Researcher: The target is an acyl dehydratase from Pedobacter, and the binder is a nanobody, numbered sequentially rather than by an antibody scheme.

Target: MVIINSFEEYKAFLGSEIGASQWHKIEQNQIDKFADATLDFQWIHTDPEKAKNSSPFGSTIAHGYLTLSLIPYLWKQIADIQNVKMEVNYGIESFKFNKPVLVNDEVQLRAKLIAICDLRGITKVVIEANLDIKGQTKTAYTGNVVFLYHFK

Starting design: QVQLQESGGGLVQAGGSLRLSCAAAGRTSSIGAVGWFRQAPGKEREFVGTMILIFDAAYYADSVKGRFIISRDNAKNTVYLQMNSLKPEDTAVYYCAASTDPYAPRDEYTYWGQGTQVTVSS

In silico complex, binder last:
Amino acid sequence: MVIINSFEEYKAFLGSEIGASQWHKIEQNQIDKFADATLDFQWIHTDPEKAKNSSPFGSTIAHGYLTLSLIPYLWKQIADIQNVKMEVNYGIESFKFNKPVLVNDEVQLRAKLIAICDLRGITKVVIEANLDIKGQTKTAYTGNVVFLYHFK
Amino acid sequence: QVQLQESGGGLVQAGGSLRLSCAAAGRTSSIGAVGWFRQAPGKEREFVGTMILIFDAAYYADSVKGRFIISRDNAKNTVYLQMNSLKPEDTAVYYCAASTDPYAPRDEYTYWGQGTQVTVSS
Repeated sequence: MVIINSFEEYKAFLGSEIGASQWHKIEQNQIDKFADATLDFQWIHTDPEKAKNSSPFGSTIAHGYLTLSLIPYLWKQIADIQNVKMEVNYGIESFKFNKPVLVNDEVQLRAKLIAICDLRGITKVVIEANLDIKGQTKTAYTGNVVFLYHFK
Repeated sequence: QVQLQESGGGLVQAGGSLRLSCAAAGRTSSIGAVGWFRQAPGKEREFVGTMILIFDAAYYADSVKGRFIISRDNAKNTVYLQMNSLKPEDTAVYYCAASTDPYAPRDEYTYWGQGTQVTVSS
């Protein structure tokens, strides 16, 4: 985990990978809670018996948006941004899902700082997010997330 | 409106390898997944694996995982099944099938080839 105390410390990572999260196992219970929260009850996510017998994967799969929604949680394992008044999840850009994440797969976020600027006292960063699946070379997704910070 | 033709079947000794081809014609741009199935005499047709085209990713039944590899050649509209470490129990008629749904259930594939015989001798 990297500790960043200021705009200038953050900017020092520009063009570089900041780090990677711990591996996170996506379990059926988490998928079911996400289905409840988002009202997406498609059988391929929420019906393990049908998915085991009928899906091309032999199991349920996570919602793509569940894997995207984990970014703030996994990001806090990569970087601890200190001396902030406020943090905002501001945007998502150029996001492409490359393959499904199956139930009980383990995923890891890798984060690279690709842009940073000061907007009248607000720091805007663009992080390139890649989600790895343990034991696989192809990522689950690649995309950009935009965070805003007010440093003290 | 999609036509599929398997080729590459034959007789092979146990431990050997064989590559099957599934050539697609017609409205191929609508295909989301290409699956491989097999049927031994007196048995029900069994899922072998699938290629999900939008992800360029393959998934396999447990009985063949680690031995069979699905790949494709986009320029030729062809999906391949590379079968390695073949066993007598792999003897079957092999079919390719296609669906417009990239997540098609194993029993809901729409377009089917005529099949190609694979015989594995001991």

How does it sit?

Modeller: Every structure and binding outcome here is computed, not measured. In the binder's CDR2, Thr50 rests on target Pro56, while Ile52 and Tyr59 meet target Phe57. Binder Phe55 lies along target Asn98, Lys99 and Pro100, and both it and binder Asp56 make backbone hydrogen bonds to target Lys138. In CDR3, Tyr103 touches target Ile44, Phe57 and Pro100, Pro105 sits against target Trp43, and Arg106 hydrogen-bonds to the backbone of target Ser54 and Ser55.

Researcher: Take the binder's alanine 104 to threonine. The alanine grazes target Ser54 and Pro56. Is predicted binding tighter or looser?

Modeller: Neither; it is about the same, so the starting sequence remains the working design. Threonine also just brushes those residues, apparently adding little, though binder Tyr103 picks up target Ile61.

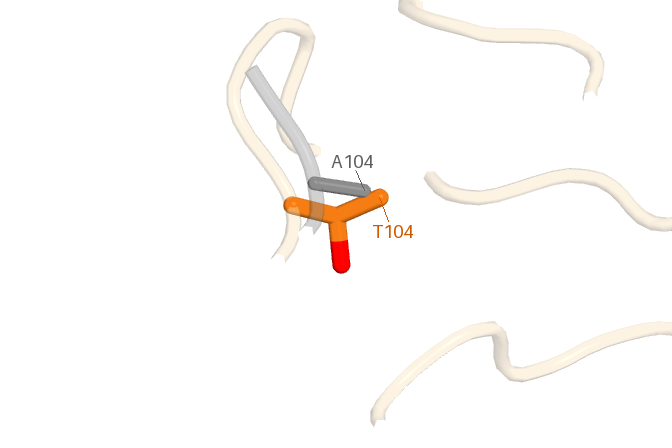
Alanine 104 to threonine, with the old side chain gray and the new orange; target residues, blue in other close-ups, are too distant to draw. Each close-up shows one of several predicted models, with close polar atoms joined by dashes; the discussion ignores those that don't recur across predictions.

Researcher: Consider phenylalanine 55 to histidine with tyrosine 103 to phenylalanine. The first covers target Asn98 to Pro100, the second target Ile44, Phe57 and Pro100. Is this a predicted gain in binding?

Modeller: No, a loss, and the design has no reliable placement. Histidine may be too polar for that surface, but the mutations cannot be separated.

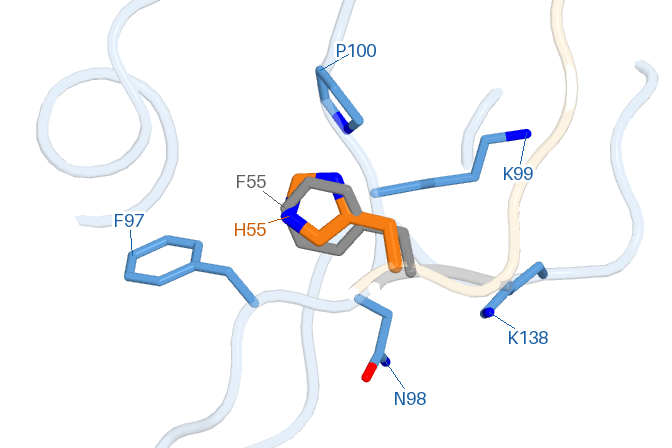
Phenylalanine 55 to histidine, with target Phe97 to Pro100 and Lys138.

Researcher: With phenylalanine 55 to glutamate and arginine 106 to glutamine, changing the contacts at target Asn98 to Pro100 and Ser54, does it hold on as well?

Modeller: No, it is predicted to hold far less well, and its position is uncertain. Losing the broad aromatic face could contribute, as could losing the arginine.

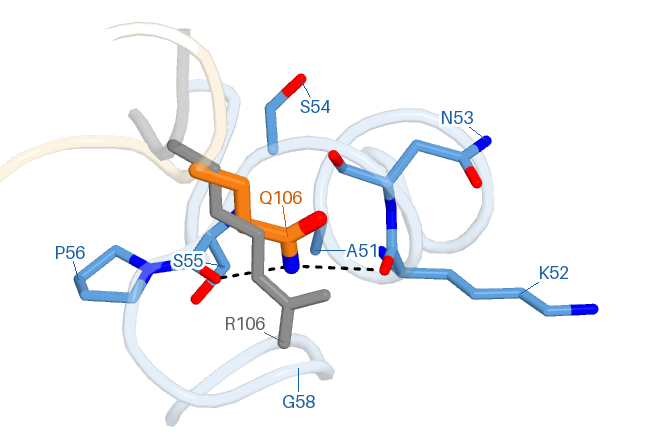
Arginine 106 to glutamine, beside target Asn53, Ser54 and Ser55.

Researcher: What about alanine 57 to glutamate? This CDR2 alanine has no lasting target contact. Tighter or looser?

Modeller: Tighter in the prediction, and this becomes the working design. The glutamate lies against target Lys99 and forms salt bridges with it and Lys138, while binder Tyr103 gains target Ile61. A negative charge long enough to reach both lysines probably explains the benefit.

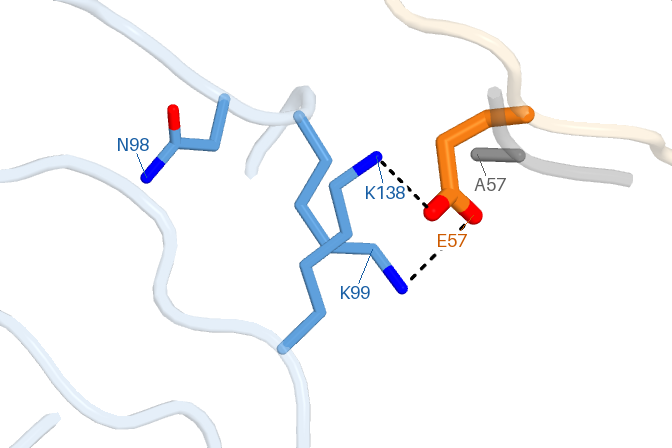
Alanine 57 to glutamate, with target Asn98, Lys99 and Lys138.

Researcher: Take isoleucine 52 to lysine, tyrosine 59 to serine, tyrosine 103 to histidine and arginine 106 to asparagine. The first three touch target Phe57, and the arginine bonds to target Asn53 and Ser54. Does it gain binding?

Modeller: No, the predicted loss is large, with no dependable pose. Three nonpolar or aromatic partners of target Phe57 become more polar together, which plausibly undoes the packing around its ring.

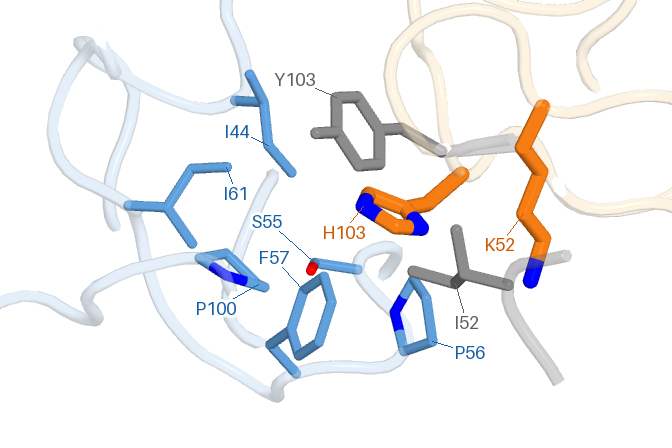
Tyrosine 103 to histidine and isoleucine 52 to lysine, near target Ile44, Pro56 and Phe57.

Researcher: Next is threonine 50 to methionine with aspartate 56 to glutamate. The threonine rests on target Pro56, and the aspartate now only skims target Lys138. Does it still hold as well?

Modeller: Yes, about as well in the model, and the working design stays. Methionine keeps the proline contact, while the glutamate finds no stable partner. Neither seems to add anything useful.

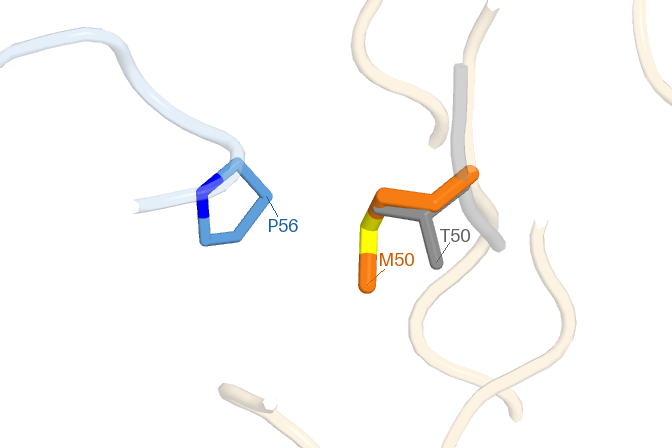
Threonine 50 to methionine, beside target Pro56.

Researcher: Now phenylalanine 55 to serine, glutamate 57 to glutamine, tyrosine 59 to tryptophan and proline 105 to histidine. In order, these touch target Phe97 to Pro100, the two lysines, Phe57 and Trp43. Tighter or looser?

Modeller: Much looser, by prediction, and it cannot be placed with confidence. An aromatic contact and both salt bridges are given up at once, so several causes are possible.

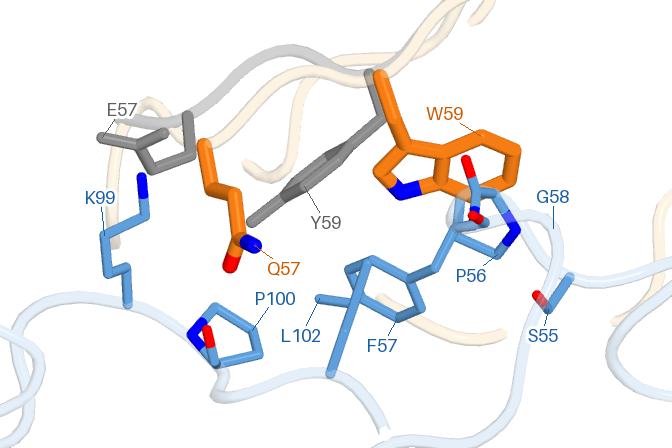
Tyrosine 59 to tryptophan and glutamate 57 to glutamine, overlaid on the earlier design's pose near target Phe57, Lys99 and Pro100.

Researcher: Is glutamate 57 to glutamine with tyrosine 103 to leucine a gain? The glutamate pairs with both target lysines, and the tyrosine meets target Phe57 and Ile61.

Modeller: No, computed binding falls. Glutamine only brushes the lysines, leucine contacts target Ile44 and Phe57, and target Pro56 trades binder Thr50 for Ile52. The missing charge is the likely cost, although leucine may share responsibility.

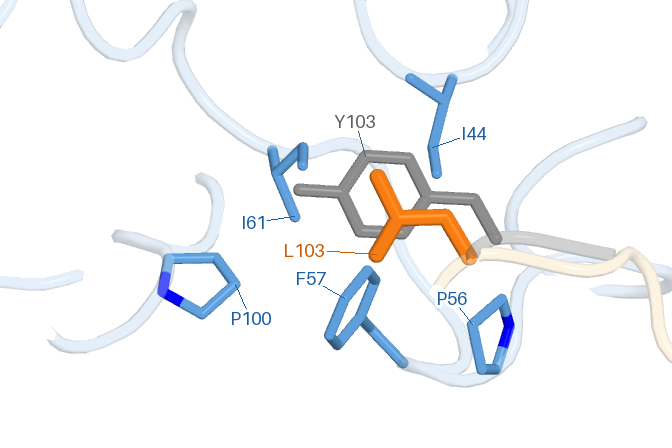
Tyrosine 103 to leucine, among target Ile44, Phe57 and Ile61.

Researcher: Take glutamate 57 to aspartate and arginine 106 to glutamine, altering the partners of the target's two lysines and its Asn53 and Ser54. Does it hold on as well?

Modeller: No, the predicted hold is weaker. Aspartate bridges only to target Lys99, suggesting that reach matters as well as charge. Glutamine keeps the backbone bond with target Ser54 but loses the bond to Asn53, so either mutation could be responsible.

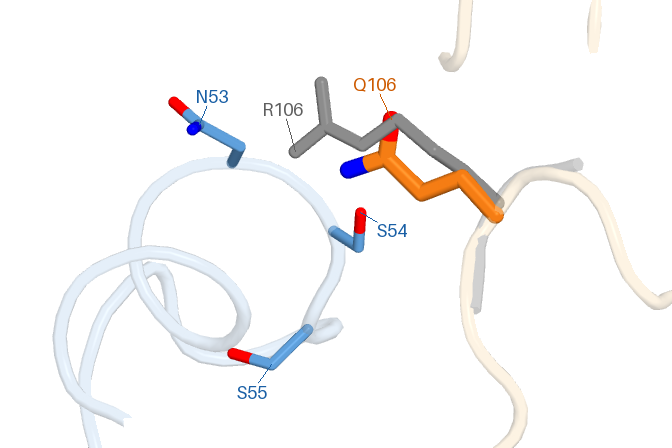
Arginine 106 to glutamine, with target Asn53, Ser54 and Ser55.

Researcher: And isoleucine 52 to leucine, where the isoleucine leans on target Phe57? Tighter or looser?

Modeller: Neither in the prediction, so it is not adopted. Leucine keeps target Phe57, and both it and binder Tyr59 reach target Pro56. Similar nonpolar bulk appears to do the same job.

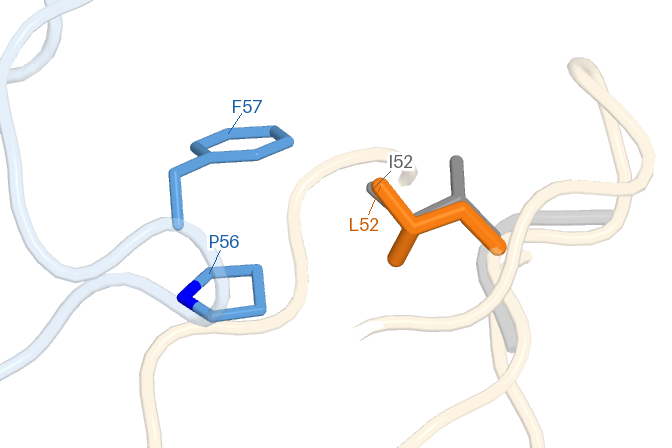
Isoleucine 52 to leucine, beside target Pro56 and Phe57.

Researcher: Consider phenylalanine 55 to tryptophan and arginine 106 to histidine. The ring covers target Phe97 to Pro100, and the arginine bonds to target Asn53 and Ser54. Is this a gain?

Modeller: Yes, a predicted gain, and both mutations join Glu57 in the working design. Tryptophan keeps target Asn98 to Pro100 and the backbone bond to Lys138. Histidine bonds to the target backbone from Asn53 to Ser55 and lies against both serines, while binder Ile52 gains target Pro56. The broader ring, the extra bonding or both may help.

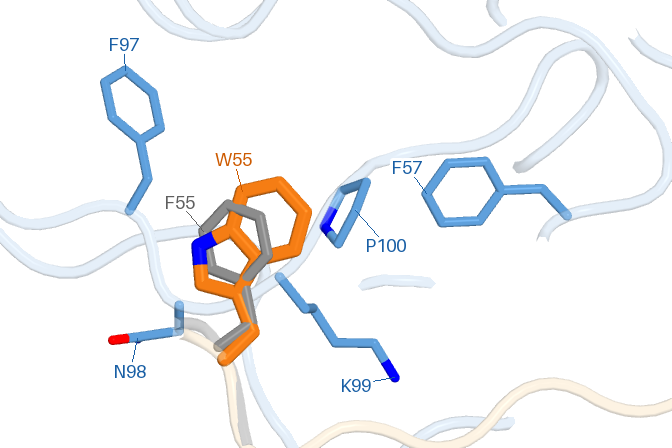
Phenylalanine 55 to tryptophan, with target Phe57 and Phe97 to Pro100.

Researcher: Now glycine 32 to alanine in CDR1, isoleucine 52 to leucine, isoleucine 54 to valine and tyrosine 103 to isoleucine. Binder Gly32 and Ile54 have no persistent contact, Ile52 touches target Pro56 and Phe57, and Tyr103 target Phe57 and Ile61. Does it hold as well?

Modeller: Yes, and better in the model, so all four are carried forward. Binder Ile103 fits against target Trp43, Ile44 and Phe57, Leu52 keeps the same partners, and Ala32 and Val54 stay off the interface. A branched side chain may suit that hydrophobic patch, but this design cannot credit it alone.

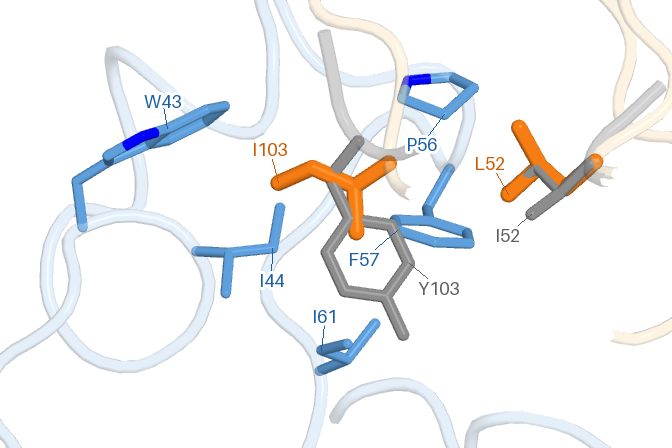
Tyrosine 103 to isoleucine and isoleucine 52 to leucine, near target Trp43, Ile44, Pro56 and Phe57.

Researcher: What of tryptophan 55 to tyrosine with proline 105 to tryptophan? They currently touch target Asn98 to Pro100 and Trp43, respectively. Tighter or looser?

Modeller: Far looser, as predicted binding goes. Tyrosine preserves the contacts, and the new tryptophan spreads over target Trp43, Ile44, Ala51, Ser54 and Ser55. However, binder Phe47 and Tyr59 lose target Pro56, and binder Ile103 shifts from target Trp43 to Pro56. The bulky ring may displace its neighbours, or the loop may need proline's rigidity.

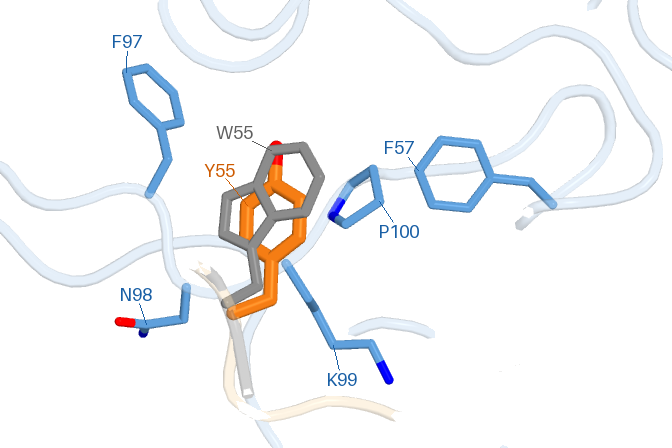
Tryptophan 55 to tyrosine, with target Phe57 and Phe97 to Pro100.

Researcher: Is tyrosine 59 to tryptophan with proline 105 to alanine a gain? The tyrosine lies on target Pro56 and Phe57, the proline on target Trp43.

Modeller: No, it is a predicted loss. Tryptophan adds target Pro100 and Leu102, and alanine still touches target Trp43, so the contacts do not explain it. A more flexible CDR3 is one possibility.

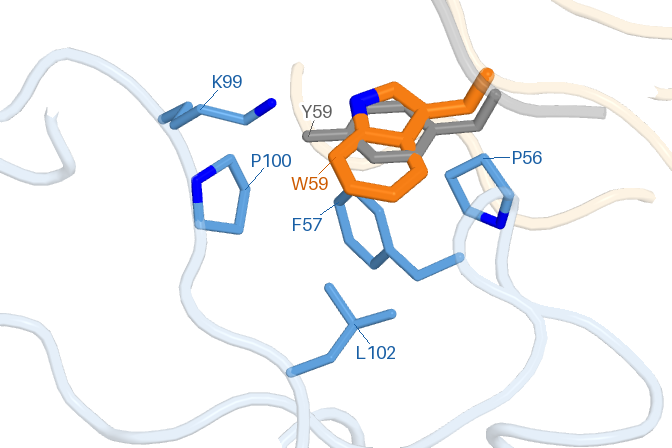
Tyrosine 59 to tryptophan, among target Pro56, Phe57, Pro100 and Leu102.

Researcher: Take threonine 50 to serine, aspartate 56 to glutamate, alanine 104 to leucine and proline 105 to serine. The threonine and proline rest on target Pro56 and Trp43; the aspartate grazes target Lys138, and the alanine target Ser54 and Pro56. Does it hold as well?

Modeller: No, the computed hold is much weaker, with no trustworthy pose. Binder Glu56 was tolerated earlier, so suspicion falls on the serines' reduced nonpolar surface or crowding by leucine.

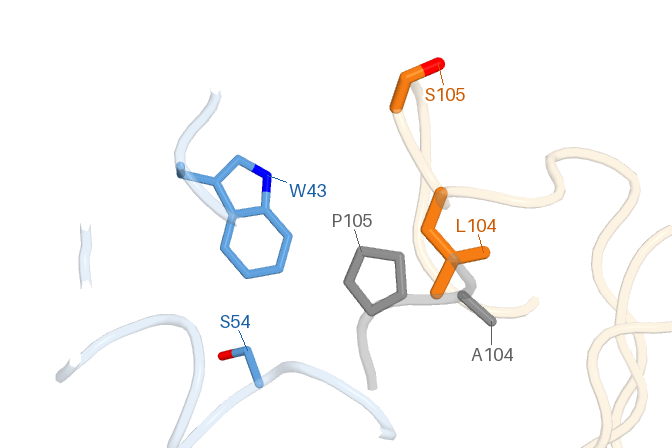
Alanine 104 to leucine and proline 105 to serine, overlaid on the earlier design's pose near target Trp43 and Ser54.

Researcher: Next, threonine 50 to aspartate and isoleucine 103 to phenylalanine, at the contacts with target Pro56 and with Trp43, Ile44 and Phe57. Tighter or looser?

Modeller: Far looser in the prediction, and no clear pose emerges. Burying a charge against the target's proline could be costly, and phenylalanine may fit less well than isoleucine.

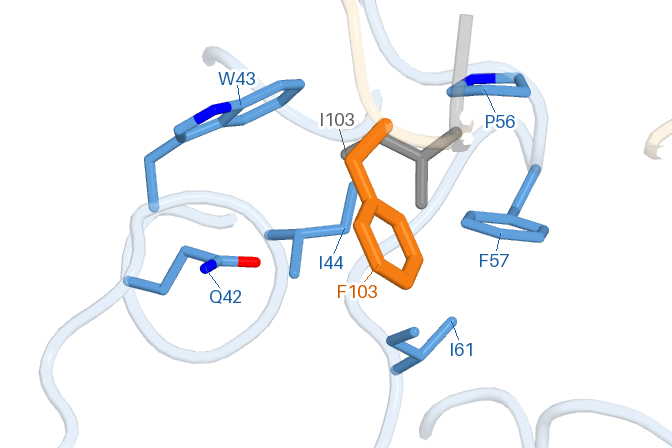
Isoleucine 103 to phenylalanine, near target Trp43, Ile44, Phe57 and Ile61.

Researcher: Does leucine 52 to asparagine with alanine 104 to glutamine gain binding? The leucine covers target Pro56 and Phe57, and the alanine skims target Ser54 and Pro56.

Modeller: No, predicted binding drops sharply and the placement is unresolved. A polar amide probably suits those two rings poorly, though the longer glutamine could also interfere.

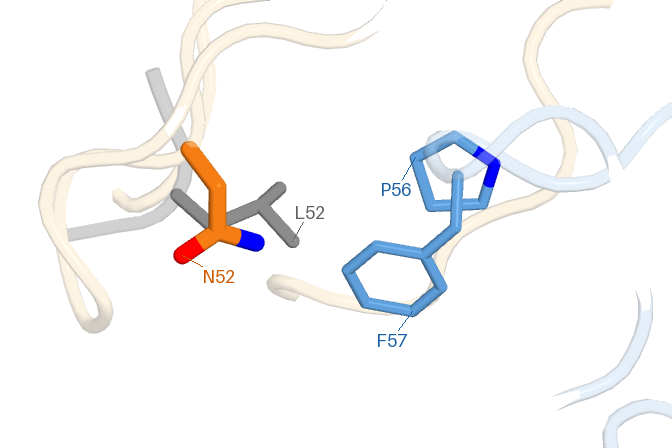
Leucine 52 to asparagine, beside target Pro56 and Phe57.

Researcher: Consider aspartate 56 to leucine, glutamate 57 to isoleucine, tyrosine 59 to arginine and alanine 104 to glycine. The glutamate bridges the target lysines, the tyrosine meets target Pro56 and Phe57, and the others make only glancing contact. Does it hold as well?

Modeller: No, it is expected to hold far less well, and has no convincing pose. Removing two negative charges and adding a positive one near the target's lysines is plausibly unfavorable, as is losing the tyrosine ring.

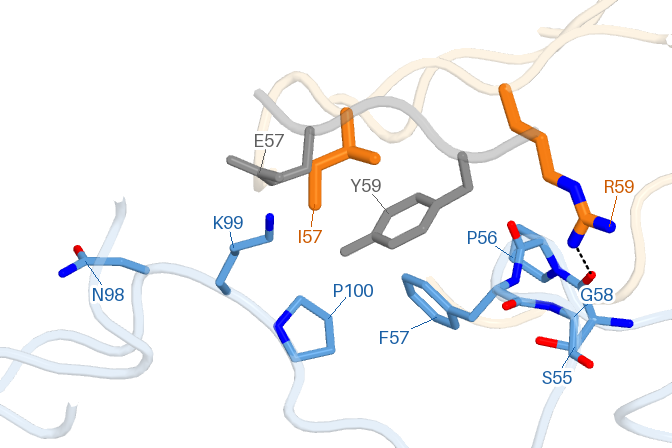
Tyrosine 59 to arginine and glutamate 57 to isoleucine, near target Pro56, Phe57 and Lys99.

Researcher: Which design is best overall?

Modeller: The working design, carrying Ala32, Leu52, Val54, Trp55, Glu57, Ile103 and His106. It is predicted to bind far better than the start, with a confidently modelled interface.

Final design: QVQLQESGGGLVQAGGSLRLSCAAAGRTSSIAAVGWFRQAPGKEREFVGTMLLVWDEAYYADSVKGRFIISRDNAKNTVYLQMNSLKPEDTAVYYCAASTDPIAPHDEYTYWGQGTQVTVSS

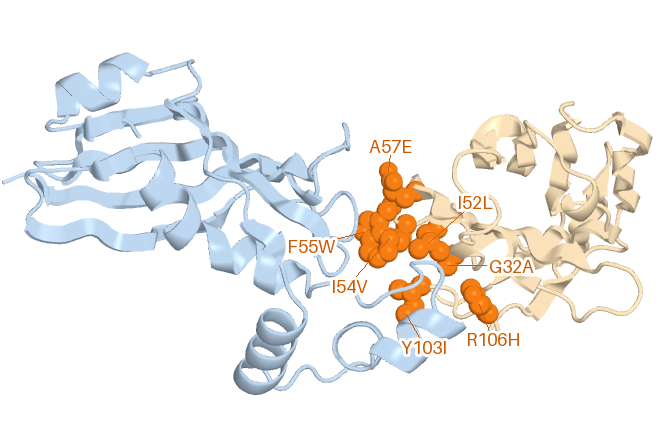
The final complex, with the target pale blue, the binder pale orange and side chains that differ from the start as orange spheres.

Researcher: What does this target want from a binder?

Modeller: The predictions favor nonpolar cover for target Pro56 and Phe57, supplied by binder framework Phe47 with Thr50, Leu52 and Tyr59. They favor a large aromatic at binder 55 against target Asn98 to Pro100, and glutamate at binder 57 to reach target Lys99 and Lys138, the only gain traced to a single mutation. In CDR3 they favor Ile103 against target Trp43, Ile44 and Phe57, a small residue at 104, Pro105 on target Trp43, and His106 hydrogen-bonding at target Ser54.

They disfavor charged or strongly polar replacements around the target's Pro56 and Phe57, shortening or neutralizing binder Glu57, and replacing binder Pro105, although those warnings all rest on combined mutations. Extra contacts alone do not ensure better predicted binding.